The target is a DUF2577 domain-containing protein: MAGEKLIDFIMQRHGNSSEYADIIFGIVSSINPLTIQVGDKLTLPSELLILGQNVSKRKIKIDGKSVEVDQSLNTKDSVAMIRMDGGQTFFVLEKTS

The starting design is a 63-residue minibinder with three helices: SLEEIFEEFLKTLELFVEEMKKDKNSIEAMPYLAEALELEKILINLGFDEDKIYKGIEKVFNQ

Backbone model:
């Protein structure tokens, strides 16, 4: 939603050069074990996935109170990821829906 | 303040770009991108000028 300008900018520049991150989208197909479906034929196993802070349960401080923020993944969540060189590692950035 | 959040957004994005210039496969760069995305969402949700956000992104990537 609101974070789309930065992702859009990066995706536009990807065709310009491979200077910056390679954005790829997927859908969580299972949680335990974690797998993410990319397109019709590719399922990423948990061994290839690194979960970023925006798709994890974490505690943040608001007005001096510790508040739990749970953005952890569920099945059928859409995610944006960075495909690392060679397709061997995917960093999960955020939910897209 | 919203300007302080915007300043942090730009600084975080600069760290991402700097790390990517050193190593385009840097795993260490990815937390910076993730944080920048979250700060952008906060800015937009609180009504910060979206054109200013875009121009800031453009400047960071074109330096």
């Amino acid at each position: 939603m609101a974070g789309e300008k930065l992702i859009d900018f990066i995706m536009q520049r990807h065709g310009n050069s491979s200077e910056y991150a390679d954005i790829i989208f997927g859908i969580v197909s299972s949680i335990n074990p974690l797998t993410i479906q990319v397109g019709d034929k590719l399922t990423l196993p948990s061994e290839l996935l690194i979960l970023g802070q925006n798709v994890s349960k974490r505690k943040i401080k608001i007005d001096g109170k510790s508040v739990e923020v749970d953005q952890s993944l569920n099945t059928k969540d859409s995610v944006a990821m960075i495909r690392m060189d060679g397709g061997q590692t995917f960093f999960v950035l955020e939910k897209t829906s | 303040s919203l300007e302080e959040i915007f300043e942090e957004f730009l600084k975080t994005l600069e760290l991402f770009v700097e790390e990517m210039k050193k190593d385009k496969n840097s795993i260490e760069a990815m937390p910076y991108l993730a944080e920048a995305l979250e700060l952008e969402k906060i800015l937009i949700n609180l009504g910060f000028d979206e054109d200013k956000i875009y121009k800031g992104i453009e400047k960071v990537f074109n330096q």

The target's site combines a helix bearing Lys5, Leu6, Phe9 and Ile10, a loop from Ser18 to Ala21, and hydrophobic strand residues including Ile82, Met84, Phe91 and Leu93. All structures and binding outcomes here are computed predictions, not experimental measurements. Mutations are made in the binder and carry forward only when a variant beats the running best.

Problem. How does the starting design respond to phenylalanine 16 to valine and lysine 24 to phenylalanine?

Solution. The variant comes out behind in the prediction. The original residues only graze target Ala21 and Ser18, and the variant has no reliably modelled pose, so contacts cannot explain the loss.

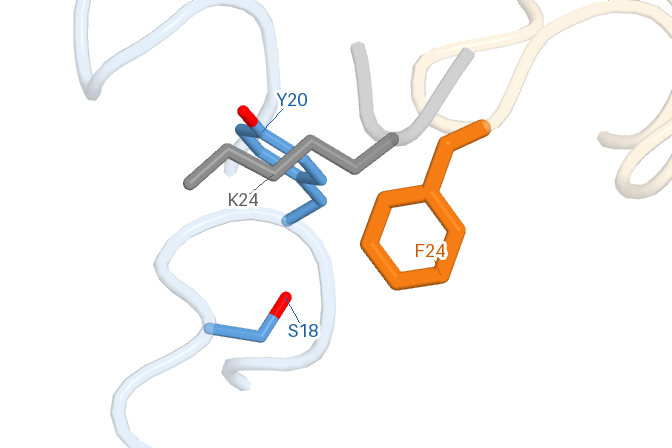
Lysine 24 to phenylalanine near target Ser18 and Tyr20, with the old side chain gray, the new one orange and target residues blue. In every panel, a dashed line is a polar contact in that particular model; the discussion ignores those that don't recur across predictions.

Problem. What follows from leucine 37 to alanine and glutamate 38 to methionine, in helix 2?

Solution. The prediction is about level, so neither is kept. Ala37 gives up packing against target Leu6, Ile7, Leu93 and Glu94. New contacts may compensate: Met38 settles against target Asn54, and binder Ala34 against target Gln53 and Phe91.

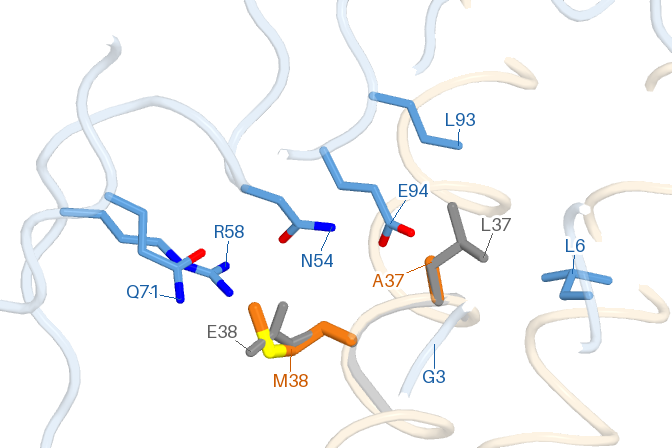
Leucine 37 to alanine and glutamate 38 to methionine near target Leu6, Asn54, Leu93 and Glu94.

Problem. What do phenylalanine 16 to tyrosine and asparagine 25 to aspartate do?

Solution. This variant is expected to be a much stronger binder and becomes the running best. In helix 1, Tyr16 packs against target Glu19 and hydrogen-bonds to its backbone, plausibly through the added hydroxyl. Loop residue 25 keeps its bond to the backbone of target Asp85 and adds packing, despite the like charges. Binder Val17 and Met20 also gain contacts with target Glu19 and Ser18, respectively. A better grip on that loop may explain the gain, though neither mutation is tested alone.

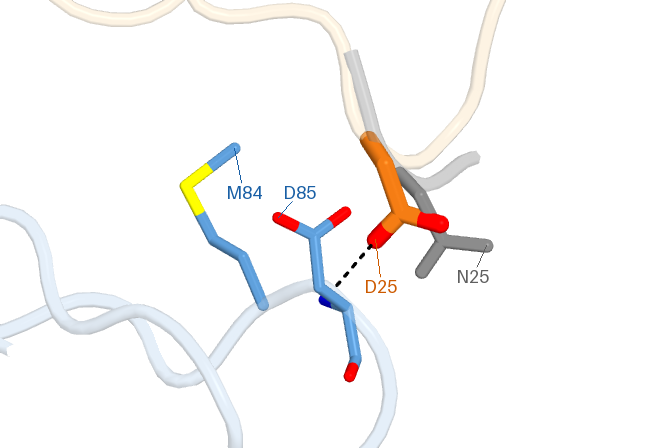
Asparagine 25 to aspartate beside target Met84 and Asp85.

Problem. How do methionine 30 to leucine and glutamate 38 to lysine fare?

Solution. They come out far behind in the prediction. Leu30 still meets target Ile82, Met84 and Phe91, while Lys38 merely trades one like-charged target neighbour, Glu94, for another, Arg58. Binder Tyr16 loses target Glu19, suggesting that these helix 2 changes disturb the fit farther away.

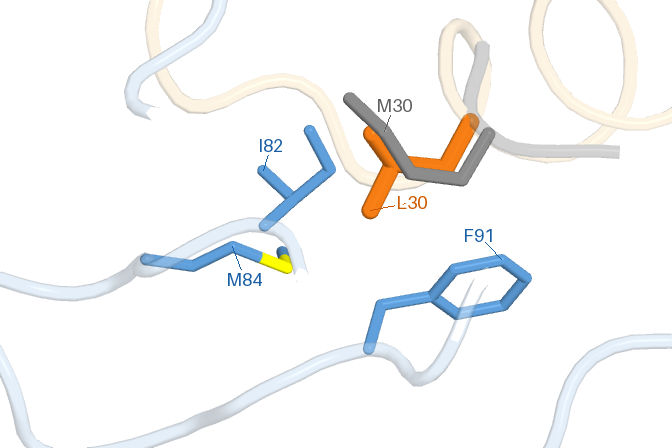
Methionine 30 to leucine with target Ile82, Met84 and Phe91.

Problem. What about valine 17 to tyrosine and alanine 36 to valine?

Solution. A much weaker binder is expected. Val36 gains packing against target Leu6, but position 17 loses target Glu19, as does binder Tyr16. The larger ring at 17 may fit poorly beside the target loop.

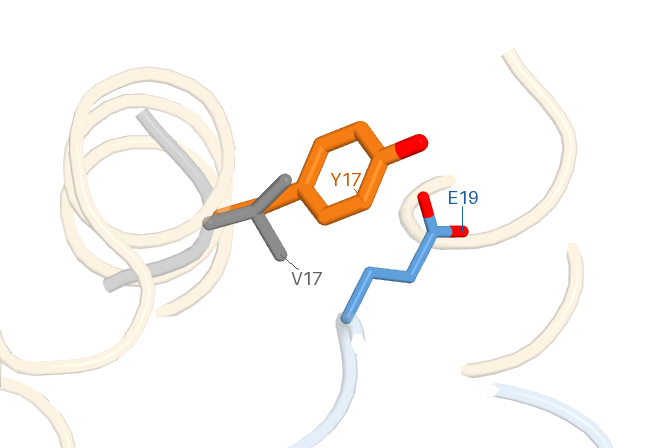
Valine 17 to tyrosine near target Glu19.

Problem. What happens with leucine 13 to arginine and alanine 34 to proline?

Solution. The pair falls far behind in the prediction, with no dependable pose. Leu13 originally rests against target Leu6, and the backbone of Ala34 bonds to target Asn54. Charge at a hydrophobic contact and a helix-disrupting proline are both plausible causes.

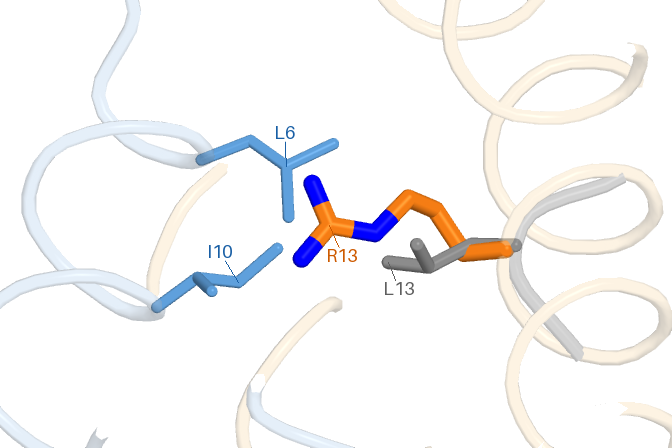
Leucine 13 to arginine, laid onto the earlier pose, with target Leu6 and Ile10.

Problem. How does methionine 30 to leucine do alongside phenylalanine 61 to histidine?

Solution. The variant is expected to be a far weaker binder, and its placement is uncertain. Met30 covers the target strands, while Phe61 in helix 3 contacts target Leu6, Phe9, Ile10, Glu19 and Tyr20. Changing both may loosen two largely hydrophobic anchors.

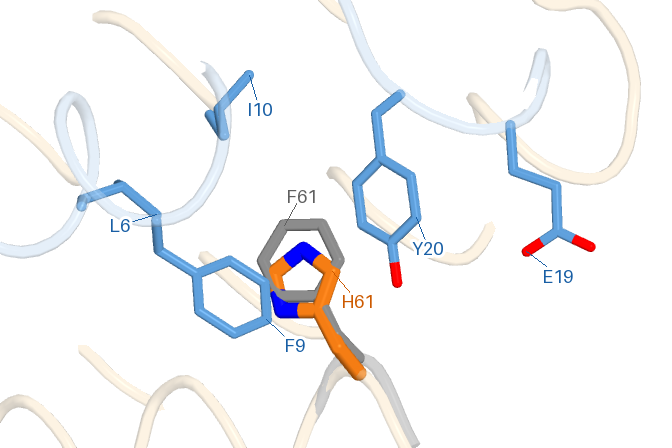
Phenylalanine 61 to histidine among target Leu6, Phe9, Ile10 and Tyr20.

Problem. What if glutamate 38 to arginine accompanies phenylalanine 61 to histidine?

Solution. This comes out far behind in the prediction. Arg38 removes a like-charge pairing with target Glu94 but only brushes target Asn54. His61 retains just target Phe9 and Tyr20, suggesting that a smaller, more polar ring covers this patch poorly.

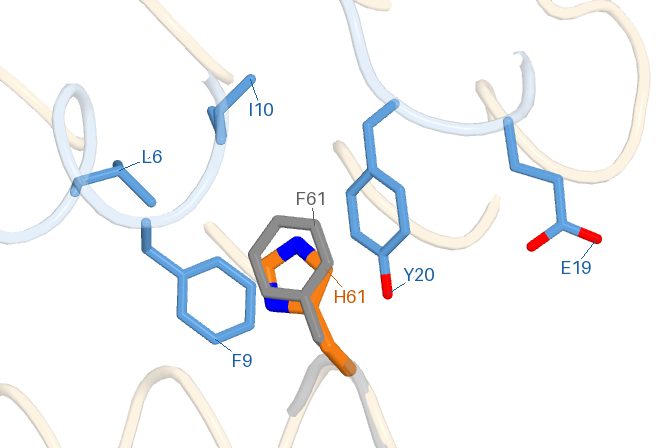
Phenylalanine 61 to histidine beside target Leu6, Phe9, Ile10, Glu19 and Tyr20.

Problem. What results from methionine 30 to isoleucine and glutamate 35 to aspartate?

Solution. Much weaker binding is expected, and no trustworthy pose emerges. Glu35 hardly contacts the target, but aspartate is less suited to a helix. Branched isoleucine may also fail to follow the target strands as flexible methionine does.

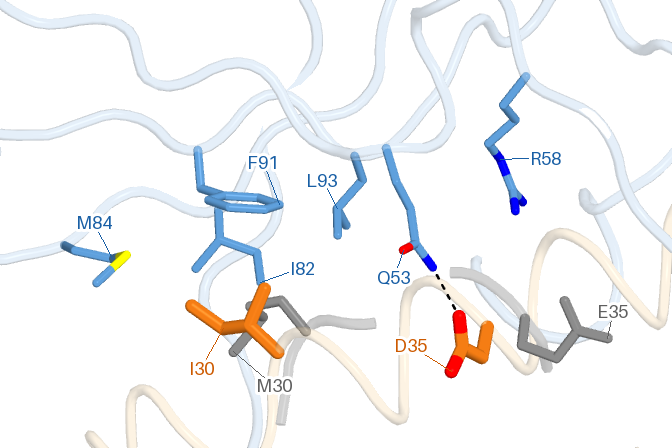
Methionine 30 to isoleucine and glutamate 35 to aspartate near target Gln53, Ile82, Met84 and Phe91.

Problem. Where do alanine 34 to glycine and phenylalanine 61 to histidine leave the design?

Solution. It lands far behind in the prediction, without a settled pose. Glycine could preserve the backbone bond to target Asn54 but may destabilize helix 2. Its effect cannot be separated from that of replacing the hydrophobic Phe61.

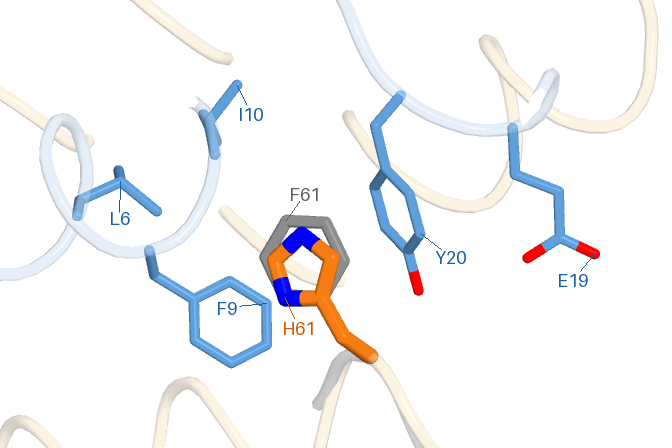
Phenylalanine 61 to histidine with target Leu6, Phe9, Ile10 and Tyr20.

Problem. How do aspartate 25 to isoleucine and isoleucine 57 to phenylalanine compare with the running best?

Solution. They are expected to make a much weaker binder. Ile25 exchanges the hydrogen bond to target Asp85 for packing against target Ala21 and Met84. Phe57 meets the same target residues as before: Lys5, Leu6 and Phe9. Binder Tyr16 also loses target Glu19, so lost polar contacts may outweigh the new packing.

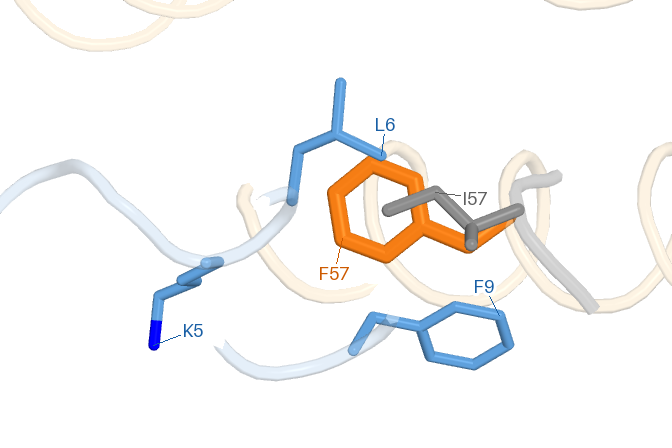
Isoleucine 57 to phenylalanine beside target Lys5, Leu6 and Phe9.

Problem. What is the effect of alanine 34 to leucine and lysine 41 to histidine?

Solution. The variant comes out far behind in the prediction and cannot be placed reliably. Leucine may crowd target Asn54, while the shorter, mostly neutral histidine is unlikely to replace Lys41's salt bridge to target Glu94.

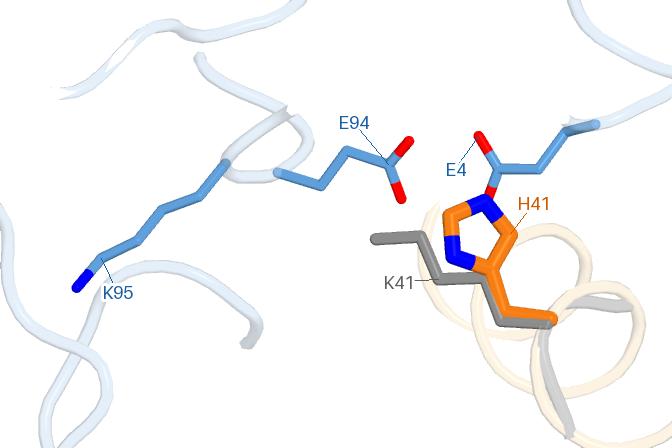
Lysine 41 to histidine, laid onto the earlier pose, with target Glu4, Glu94 and Lys95.

Problem. What comes of tyrosine 16 to glutamine and tyrosine 54 to valine?

Solution. A far weaker binder is expected. Gln16 loses the hold on target Glu19, suggesting that hydrogen-bonding ability alone is insufficient there. In helix 3, Val54 touches target Lys5 but gives up packing against target Phe9 and a hydrogen bond to target Arg13. Either lost ring could matter.

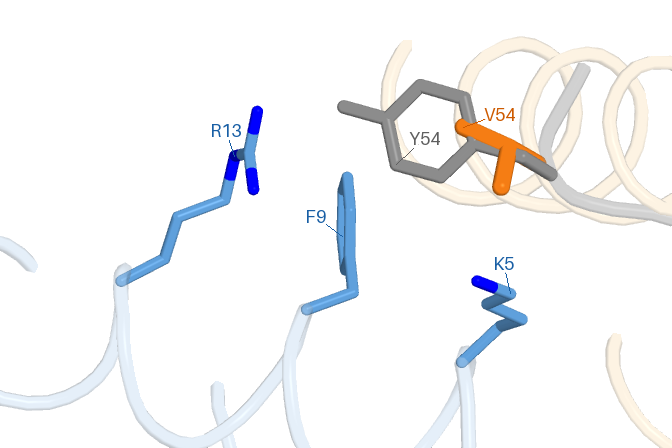
Tyrosine 54 to valine near target Lys5, Phe9 and Arg13.

Problem. How does methionine 30 to phenylalanine fare with alanine 36 to valine?

Solution. The prediction puts it far behind and leaves the pose unresolved. A rigid ring may not fit where Met30 meets the target strands. However, valine at 36, near target Leu6, also appears in an earlier losing variant and could contribute.

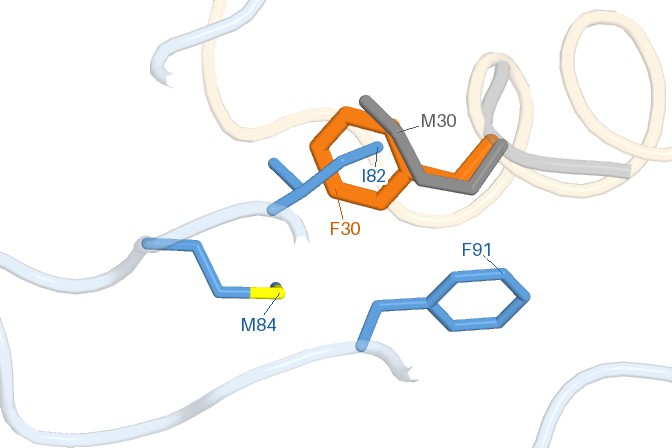
Methionine 30 to phenylalanine with target Ile82, Met84 and Phe91.

Problem. What do valine 17 to isoleucine and lysine 21 to arginine do in helix 1?

Solution. They come out ahead in the prediction and join the running best. Ile17 maintains packing against target Glu19. Where Lys21 only skims the loop, Arg21 lies against that glutamate and forms a salt bridge with it. Binder Tyr16 adds a bond to the backbone of target Ala21. Arginine's broad charged group plausibly helps, though the gain belongs to the pair.

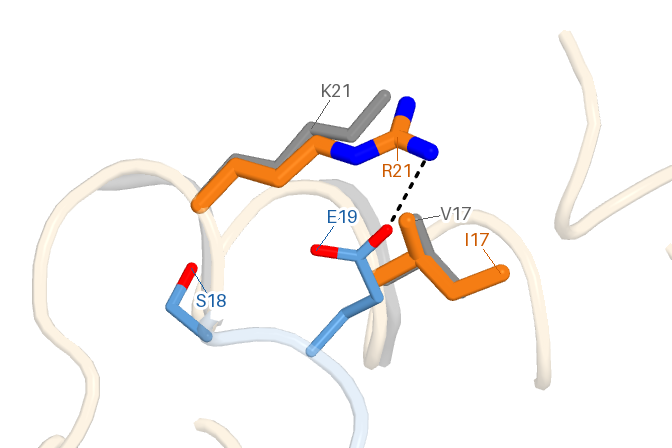
Lysine 21 to arginine and valine 17 to isoleucine beside target Ser18 and Glu19.

Problem. What follows from leucine 33 to isoleucine and glutamate 50 to alanine?

Solution. The variant is expected to be a much weaker binder. Ile33 keeps target Leu6 and gains Ile10, but leaves the target's strand residues Ile82 and Leu93. Ala50 loses both packing and a salt bridge with target Lys5. Either loss could be responsible.

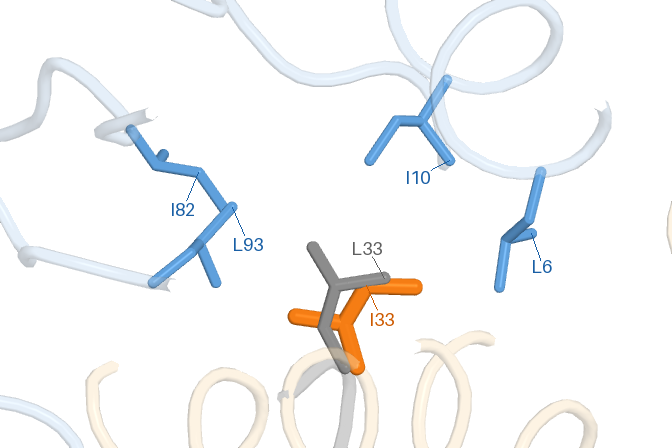
Leucine 33 to isoleucine among target Leu6, Ile10, Ile82 and Leu93.

Problem. What happens with glutamate 35 to glutamine and glutamate 50 to aspartate?

Solution. They come out far behind in the prediction. Position 35 scarcely meets the target either way. Asp50 keeps the charge and still touches target Lys5, but the salt bridge disappears, suggesting that glutamate's extra reach matters.

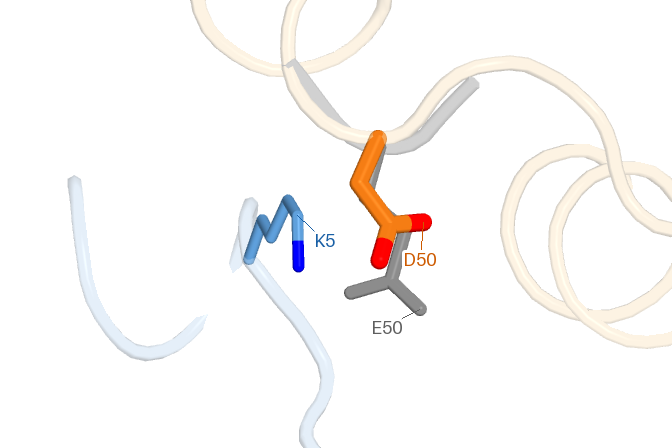
Glutamate 50 to aspartate beside target Lys5.

The overall best carries phenylalanine 16 to tyrosine, valine 17 to isoleucine, lysine 21 to arginine and asparagine 25 to aspartate. Its interface is confidently modelled, and it is expected to be a much stronger binder than the start.

Its sequence is: SLEEIFEEFLKTLELYIEEMRKDKDSIEAMPYLAEALELEKILINLGFDEDKIYKGIEKVFNQ

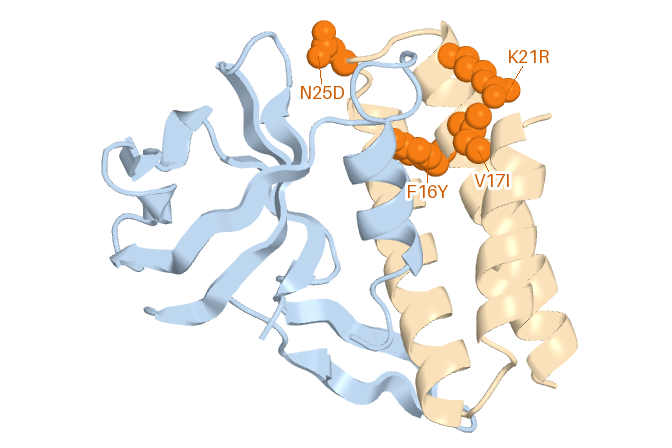
The final complex, with the target pale blue, the binder pale orange and side chains that differ from the start as orange spheres.

Against this target, the predictions favor a hydrophobic centre with polar contacts around it. Flexible Met30 covers the target strands, Leu33 and Leu37 span strands and helix, and Leu13, Tyr54, Ile57 and Phe61 cover the target helix. Position 37 tolerates alanine, at least alongside Met38.

At the target loop, the favored binder residues are a hydrogen-bonding aromatic at 16, an aliphatic side chain at 17 and arginine at 21. Elsewhere, Asp25 and Glu40 bond to the target backbone, while the long charged side chains of Lys41 and Glu50 reach target Glu94 and Lys5, respectively.

Because the mutations come in pairs, individual warnings remain inferences. The predictions argue against reshaping Met30, putting histidine at 61, shortening Glu50, replacing Ala34, or accepting new packing at the cost of the binder's hold on target Glu19.